The target was a phage head-tail connector protein from Lactobacillaceae. Its site consisted of a largely helical surface rich in valine and leucine, together with the adjoining loops. The binder was an antibody Fv. Nothing here was measured in an experiment: all structures and effects on binding were computed.

Target sequence: MDELFPAVKTALRLTVPDDDLDNEINDLIQAARMDLHVVGLVSADFSTENAALIKQAIILYTKGNWGYDNPDAPRFLATYEDLKVSLALHSLYDPAGMHNEI

Starting design: VH: QVQLVQSGAEVKKPGSSVKVSCKASGGTFSNYPYHWVRQAPGQGLEWMGIIAGGDAFTYYNQRFKGRVTITADESTSTAYMELSSLRSEDTAVYYCARQAQRLKYGGAFDVWGQGTLVTVSS VL: DIVMTQTPLSLSVTPGQPASISCRSSQSAEFYGLPTSLHWYLQKPGQSPQLLIYEASNRFSGVPDRFSGSGSGTDFTLKISRVEAEDVGVYYCMQIGYTTITFGQGTKLEIK

In silico complex, binder last:
Amino acid sequence: MDELFPAVKTALRLTVPDDDLDNEINDLIQAARMDLHVVGLVSADFSTENAALIKQAIILYTKGNWGYDNPDAPRFLATYEDLKVSLALHSLYDPAGMHNEI
Amino acid sequence: QVQLVQSGAEVKKPGSSVKVSCKASGGTFSNYPYHWVRQAPGQGLEWMGIIAGGDAFTYYNQRFKGRVTITADESTSTAYMELSSLRSEDTAVYYCARQAQRLKYGGAFDVWGQGTLVTVSS
Amino acid sequence: DIVMTQTPLSLSVTPGQPASISCRSSQSAEFYGLPTSLHWYLQKPGQSPQLLIYEASNRFSGVPDRFSGSGSGTDFTLKISRVEAEDVGVYYCMQIGYTTITFGQGTKLEIK
């Protein structure tokens, strides 16, 4: 399970163990990390300065993709996309962990 | 030192397009966002858009929606800005700027190109 | 849309005298408790802009200590304790907002 799994499960308001649901949550977390990595917003060496904002992005992504008939999904995904813009504008990404070189 | 070197001045007719280049030297191109900023004669600075993660992410000022495209070529460390459907009001100096990492200079634009004058006249 | 208002738009100063430039934002750009993303640039005549002050109050490398910045929220100030001839140019504040970047209109500094 991803290190963010407990926080994301709590954000979804889920309290009981369920292996199938827990695996689905973890798969969504991995999908969010891949989306952020492909666009260059998260490196393999995750920065602690970005931890809270990356966590928020992953929560929004997961909420927006949780269940196939979620009426709030467009709002969560639009907020996720805006947060990606803000991460970029505020220079809060580290695509290769290279910020120590300069 | 990192330097940003832009392509030369251009004279364009209304309705055409222009593509300005910005070559970065002395640094890792993909580790920094690059921005385009323009300045009409005698006027202030206007932010046009960002490219980050090489060419993985772009976002544009909505004032230019549909007319501006920012691209990059990582192999040559070069960013490009293309502005289409040119009007006389697009006459300006176009700057590229590198954005510092947040932890270093707060995400300020720490390196600027020399600017490219684009003149749109009939 | 964020509007950044600089006052004054033009300033004429006797050498050795202080100068003060105000920058006011129409919206506070609150974003997860991050430091204020308000920066100051100087554009000397015929040159590209150059960074002076980042995050409201930090001098960029090589910037003389007669330059200082302050402020928070929506109100920010750039001060020059003793204006010199090399300080001539146009001063811009810039705010990084949630999904926008906005410059002030600029303040032209001239020597009297």

Binder residues carry the prefix H: or L: for the heavy or light chain, and target residues carry none. Numbering runs sequentially along each chain and follows no antibody scheme. Each mutant was made from the current lead, initially the starting design, and compared with it.

## Mutant 1: H:Leu103Asp/L:Ile101Asn

With H:Leu103Asp/L:Ile101Asn, computed binding went down sharply. H:Leu103 in CDR-H3 had rested against target Glu49 and His99, and L:Ile101 in CDR-L3 against Leu89. The mutant could not be placed reliably on the target, so its contacts were unknown. Losing nonpolar packing was a plausible cause, but the two mutations could not be judged separately.

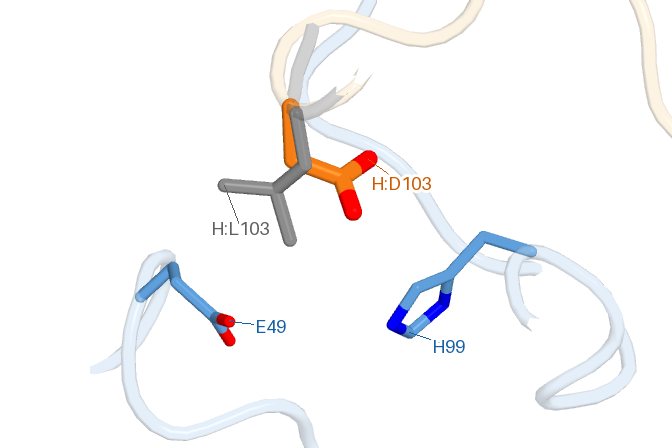
H:Leu103Asp laid onto the earlier pose, with the old side chain in gray, the new one in orange, and target Glu49 and His99 in blue. In every panel, a dashed line is a polar contact in that particular model; a bond that most other predictions lack is treated as absent in the text.

## Mutant 2: H:Pro33Tyr/L:Leu34Asp

H:Pro33Tyr/L:Leu34Asp gave a better predicted binder, which became the current lead. In CDR-H1, proline had packed against target Tyr93. Tyrosine instead lay on Ala88 and hydrogen-bonded to the backbone of Val39 and Gly40, a dual role suited to a ring tipped with a hydroxyl. In CDR-L1, the aspartate settled against Leu92, which leucine had only grazed. H:Gln99 also gained hydrogen bonds to the Ala88 backbone and Ser91, while H:Ala100 lost its bond to Ser91. The gain belonged to the pair.

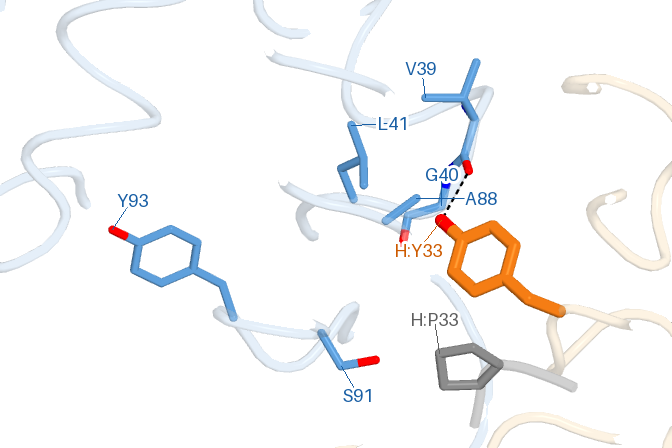
H:Pro33Tyr among target residues including Val39, Gly40, Ala88 and Tyr93.

## Mutant 3: H:Ala52Val/L:Gly97Thr

The pair H:Ala52Val/L:Gly97Thr was predicted to be harmful. In CDR-H2, alanine and valine alike only skimmed target Val39. In CDR-L3, glycine had made a backbone hydrogen bond to His90, whereas threonine hardly met that residue. H:Phe57 also lost its contact with Ala88. The missing bond suggested a cause, though the valine could have contributed.

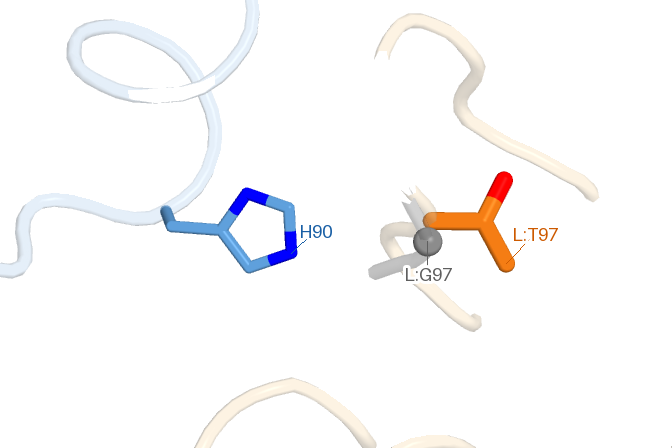
L:Gly97Thr beside target His90.

## Mutant 4: H:Asn31Leu

H:Asn31Leu left computed binding about the same and was not kept. This CDR-H1 asparagine had brushed target His99 and Asn100, and leucine packed against Met98. Leucine and methionine are compatible partners, but this contact near the target's C-terminus apparently added little.

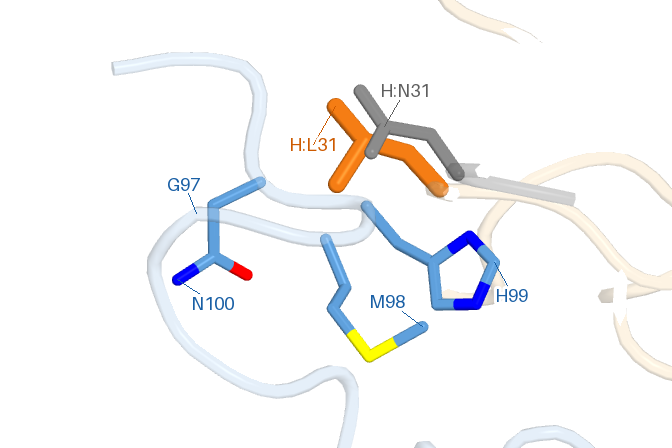
H:Asn31Leu near target Gly97, Met98, His99 and Asn100.

## Mutant 5: H:Asn31Ile/H:Gly107His

H:Asn31Ile/H:Gly107His made a poorer predicted binder. Isoleucine replaced the asparagine's faint contacts with packing against target Gly97 and Glu101. In CDR-H3, where glycine had just reached Ser91, histidine lay against His90 and hydrogen-bonded to its backbone. L:Ser37 gained a bond to His90, while L:Ile96 lost one. The added contacts did not explain the decline, although the rearrangement around His90 may have carried a cost.

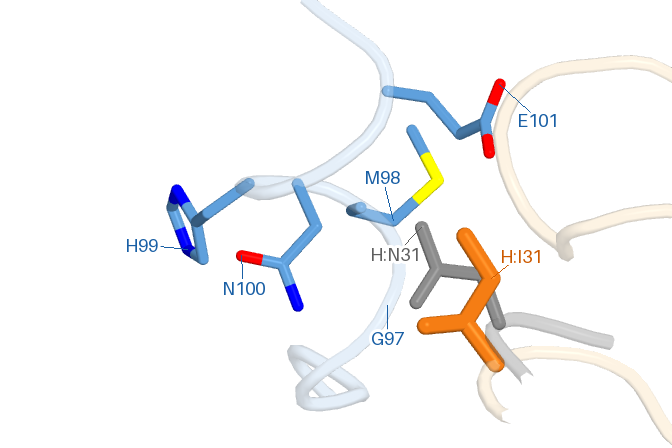
H:Asn31Ile with the target segment from Gly97 to Glu101.

## Mutant 6: H:Gly54Asn

Computed binding went up with H:Gly54Asn, and the mutation was carried forward. Glycine at this CDR-H2 position had made no lasting contact, whereas asparagine hydrogen-bonded to the backbone of target Val38. Backbone groups near a helix end are often free to pair with an amide, and this bond probably reinforced the neighbouring attachment through H:Tyr33.

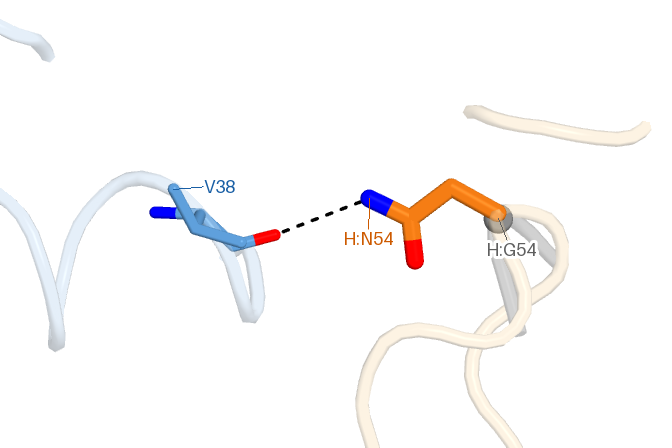
H:Gly54Asn next to target Val38.

## Mutant 7: L:Pro35Tyr/L:Ser37Gly

The CDR-L1 mutations L:Pro35Tyr/L:Ser37Gly lowered computed binding. Tyrosine packed against target His90 where proline had had no regular partner, and glycine gave up the serine's light touch on the same histidine. Meanwhile L:Gly97 lost its backbone bond to His90, L:Asp34 left Leu92, and H:Gln99 switched its bond from the backbone of Ala88 to that of Leu89. The pair may have reshaped the loop and disturbed more than the new ring repaid.

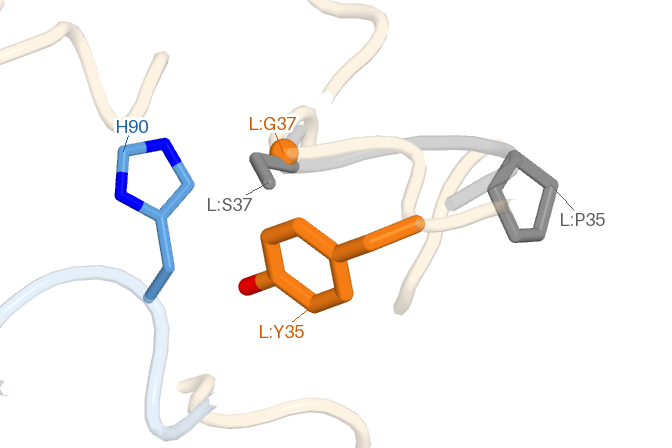
L:Pro35Tyr/L:Ser37Gly with target His90.

## Mutant 8: L:Gly97Leu

L:Gly97Leu was predicted to be harmful. Like threonine before it, leucine lost the glycine's backbone bond and only grazed target His90. L:Tyr98 picked up a backbone bond to His90 but stopped packing against Asp82 and Ser86, and L:Ile96 lost its own His90 bond. This single mutation suggested that CDR-L3 relied on glycine's small size or backbone freedom.

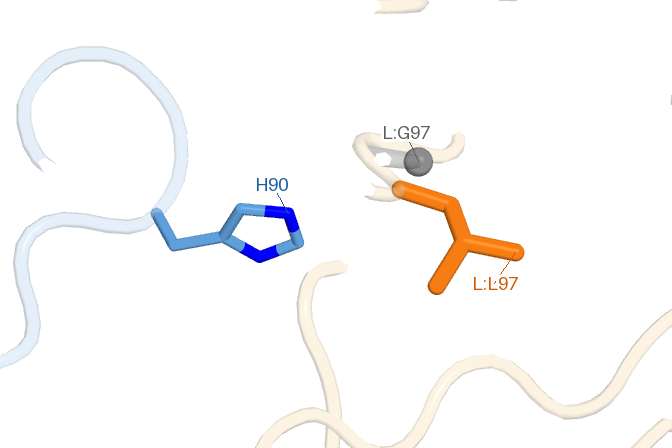
L:Gly97Leu alongside target His90.

## Mutant 9: H:Phe57Asp

The H:Phe57Asp mutant was a poorer predicted binder. The CDR-H2 phenylalanine had covered target Val39, Val85 and Ala88, while aspartate made only a glancing contact with His37. The binder shifted, and despite some new packing, H:Tyr33, H:Asn54 and H:Gln99 lost bonds to the target backbone. A short, charged side chain was presumably ill suited to this hydrophobic patch.

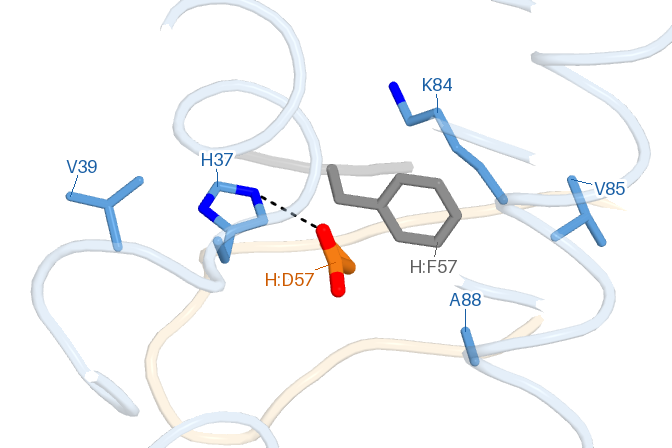
H:Phe57Asp with target His37, Val39, Lys84, Val85 and Ala88.

## Mutant 10: L:Tyr98Ile

After L:Tyr98Ile, computed binding went down. Isoleucine preserved the backbone hydrogen bond from CDR-L3 to target Ser86, but not the tyrosine's packing against Asp82 and Ser86. The broad ring therefore seemed to contribute in its own right, covering a turn of helix that the shorter, branched side chain did not span.

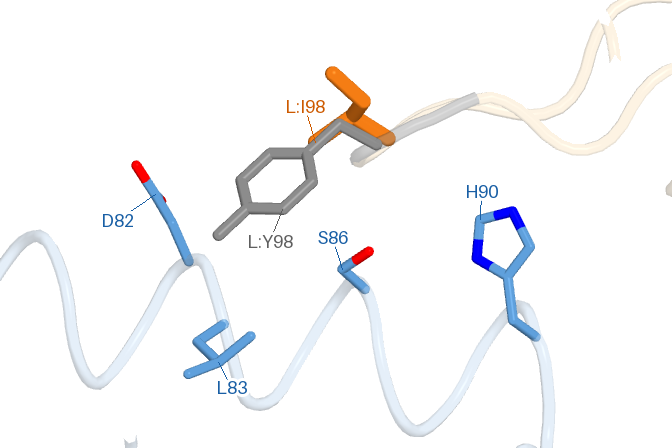
L:Tyr98Ile near target Asp82, Leu83, Ser86 and His90.

## Mutant 11: H:Gln99Glu/L:Tyr98Asp

H:Gln99Glu/L:Tyr98Asp was predicted to be severely harmful. Glutamine in CDR-H3 had hydrogen-bonded to target Ser91 and the Ala88 backbone, and tyrosine had lain against Asp82 and Ser86. No dependable pose emerged for the mutant. On chemical grounds, glutamate could not replace an amide as a hydrogen-bond donor, and aspartate might have repelled Asp82. Either or both could have mattered.

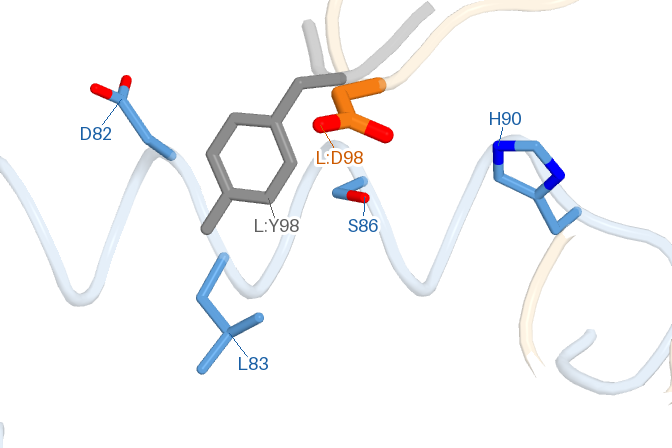
L:Tyr98Asp with target Asp82, Leu83, Ser86 and His90.

## Mutant 12: H:Leu103Gly

H:Leu103Gly was predicted to be helpful and joined the current lead. By this stage the leucine had no consistent contact with the target. Glycine used its backbone to hydrogen-bond to both the backbone and the side chain of Ser91. Next door, H:Arg102 gained bonds to the backbone of Leu87 and Ala88, and in CDR-H2, H:Ile50 came against Ala88. Glycine's flexibility probably let CDR-H3 settle closer to the end of the helix.

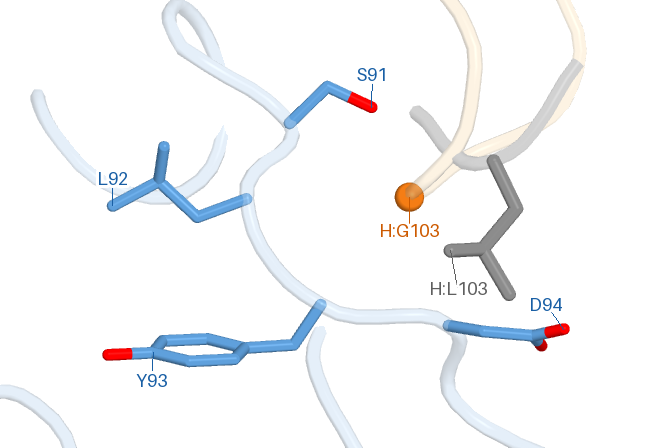
H:Leu103Gly near target Ser91 to Asp94, with the old binder laid onto the new pose.

## Mutant 13: H:Tyr33Pro

The reversion H:Tyr33Pro produced a far poorer predicted binder. Tyrosine had bonded to the backbone of target Val39 and packed against Gly40 and Ala88, whereas proline scarcely reached Ser91. The binder moved, and H:Asn54 and H:Gln99 lost their bonds to Val38 and Ala88. This isolated one half of mutant 2 and suggested that the tyrosine held the surrounding heavy-chain contacts in place.

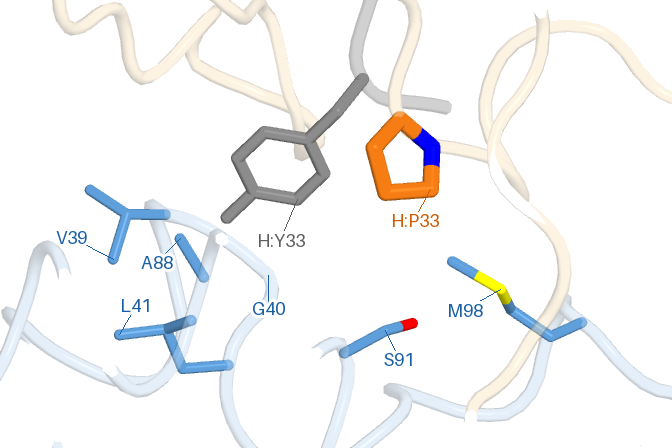
H:Tyr33Pro among target residues including Val39, Gly40, Ala88 and Ser91.

## Mutant 14: L:Tyr32Phe

L:Tyr32Phe was predicted to be harmless but brought no clear gain, so the current lead kept its tyrosine. Both rings rested on target Leu53, which implied that the hydroxyl was dispensable at this CDR-L1 position.

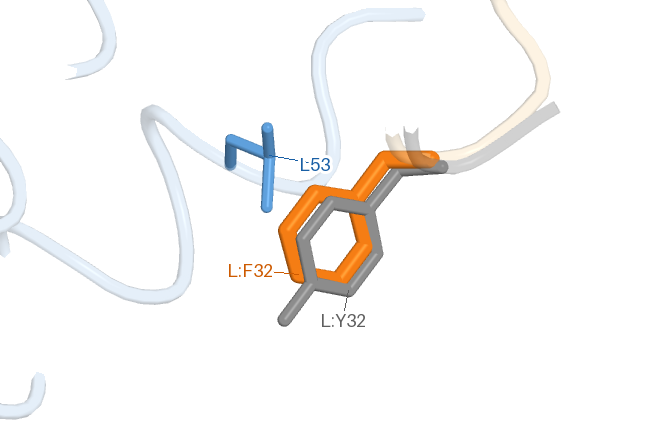
L:Tyr32Phe beside target Leu53.

## Mutant 15: L:Gly97Pro

Computed binding fell steeply with L:Gly97Pro. The backbone bond to target His90 disappeared, proline found no stable contact, and H:Ile50 came away from Ala88. Proline restricts the backbone more than threonine or leucine does, so the larger loss fitted the idea that this loop needed a shape most accessible to glycine.

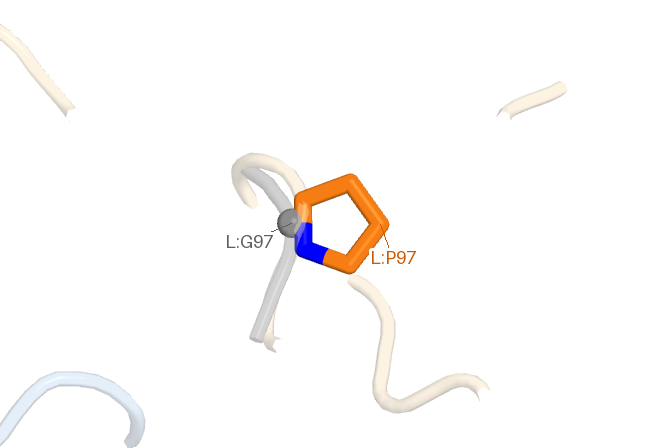
L:Gly97Pro, with no target residue near enough to be drawn.

## The resulting design

The best design was mutant 12, a far better predicted binder than the start. It carried H:Pro33Tyr/H:Gly54Asn/H:Leu103Gly/L:Leu34Asp, and its interface was modelled with confidence. The separate contribution of L:Leu34Asp remained unknown.

Final design: VH: QVQLVQSGAEVKKPGSSVKVSCKASGGTFSNYYYHWVRQAPGQGLEWMGIIAGNDAFTYYNQRFKGRVTITADESTSTAYMELSSLRSEDTAVYYCARQAQRGKYGGAFDVWGQGTLVTVSS VL: DIVMTQTPLSLSVTPGQPASISCRSSQSAEFYGDPTSLHWYLQKPGQSPQLLIYEASNRFSGVPDRFSGSGSGTDFTLKISRVEAEDVGVYYCMQIGYTTITFGQGTKLEIK

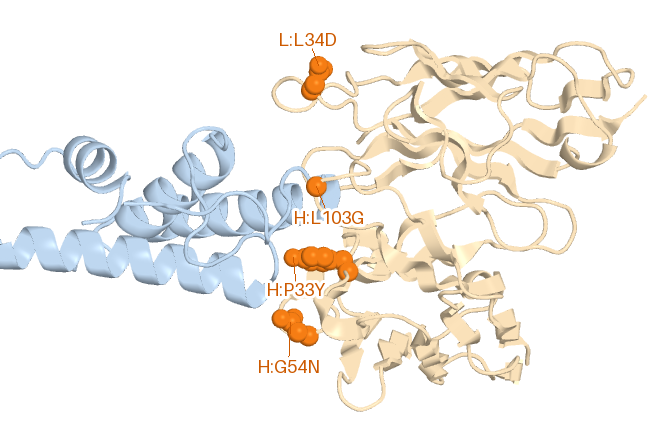
The whole final complex, with the target in pale blue, the binder in pale orange and the side chains that differ from the start as orange spheres.

## What the target favored

In the heavy chain, the predictions favored hydrophobic packing bordered by hydrogen bonds to the target backbone. That meant a ring with a hydroxyl at H:33, an amide at H:54, and a nonpolar ring at H:57 over Val39, Val85 and Ala88. In CDR-H3 they favored glycine at H:103 beside Ser91, with H:Gln99 and H:Arg102 bonding to the helix backbone.

In the light chain, they favored glycine at L:97 for its backbone bond to His90 and tyrosine at L:98 over Asp82 and Ser86, while either tyrosine or phenylalanine served at L:32. The nonpolar L:Ile101, H:Trp47 and H:Ile50 surrounded Leu89, though none was tested alone.

The predictions argued against shrinking the rings at H:33, H:57 or L:98, or adding a side chain at L:97. Less certainly, because the mutations came in pairs, they disfavored an acid at H:99 or L:98, a polar residue at L:101, and extra bulk around His90. New contacts tended to raise computed binding when the bonds already made to His90 stayed intact.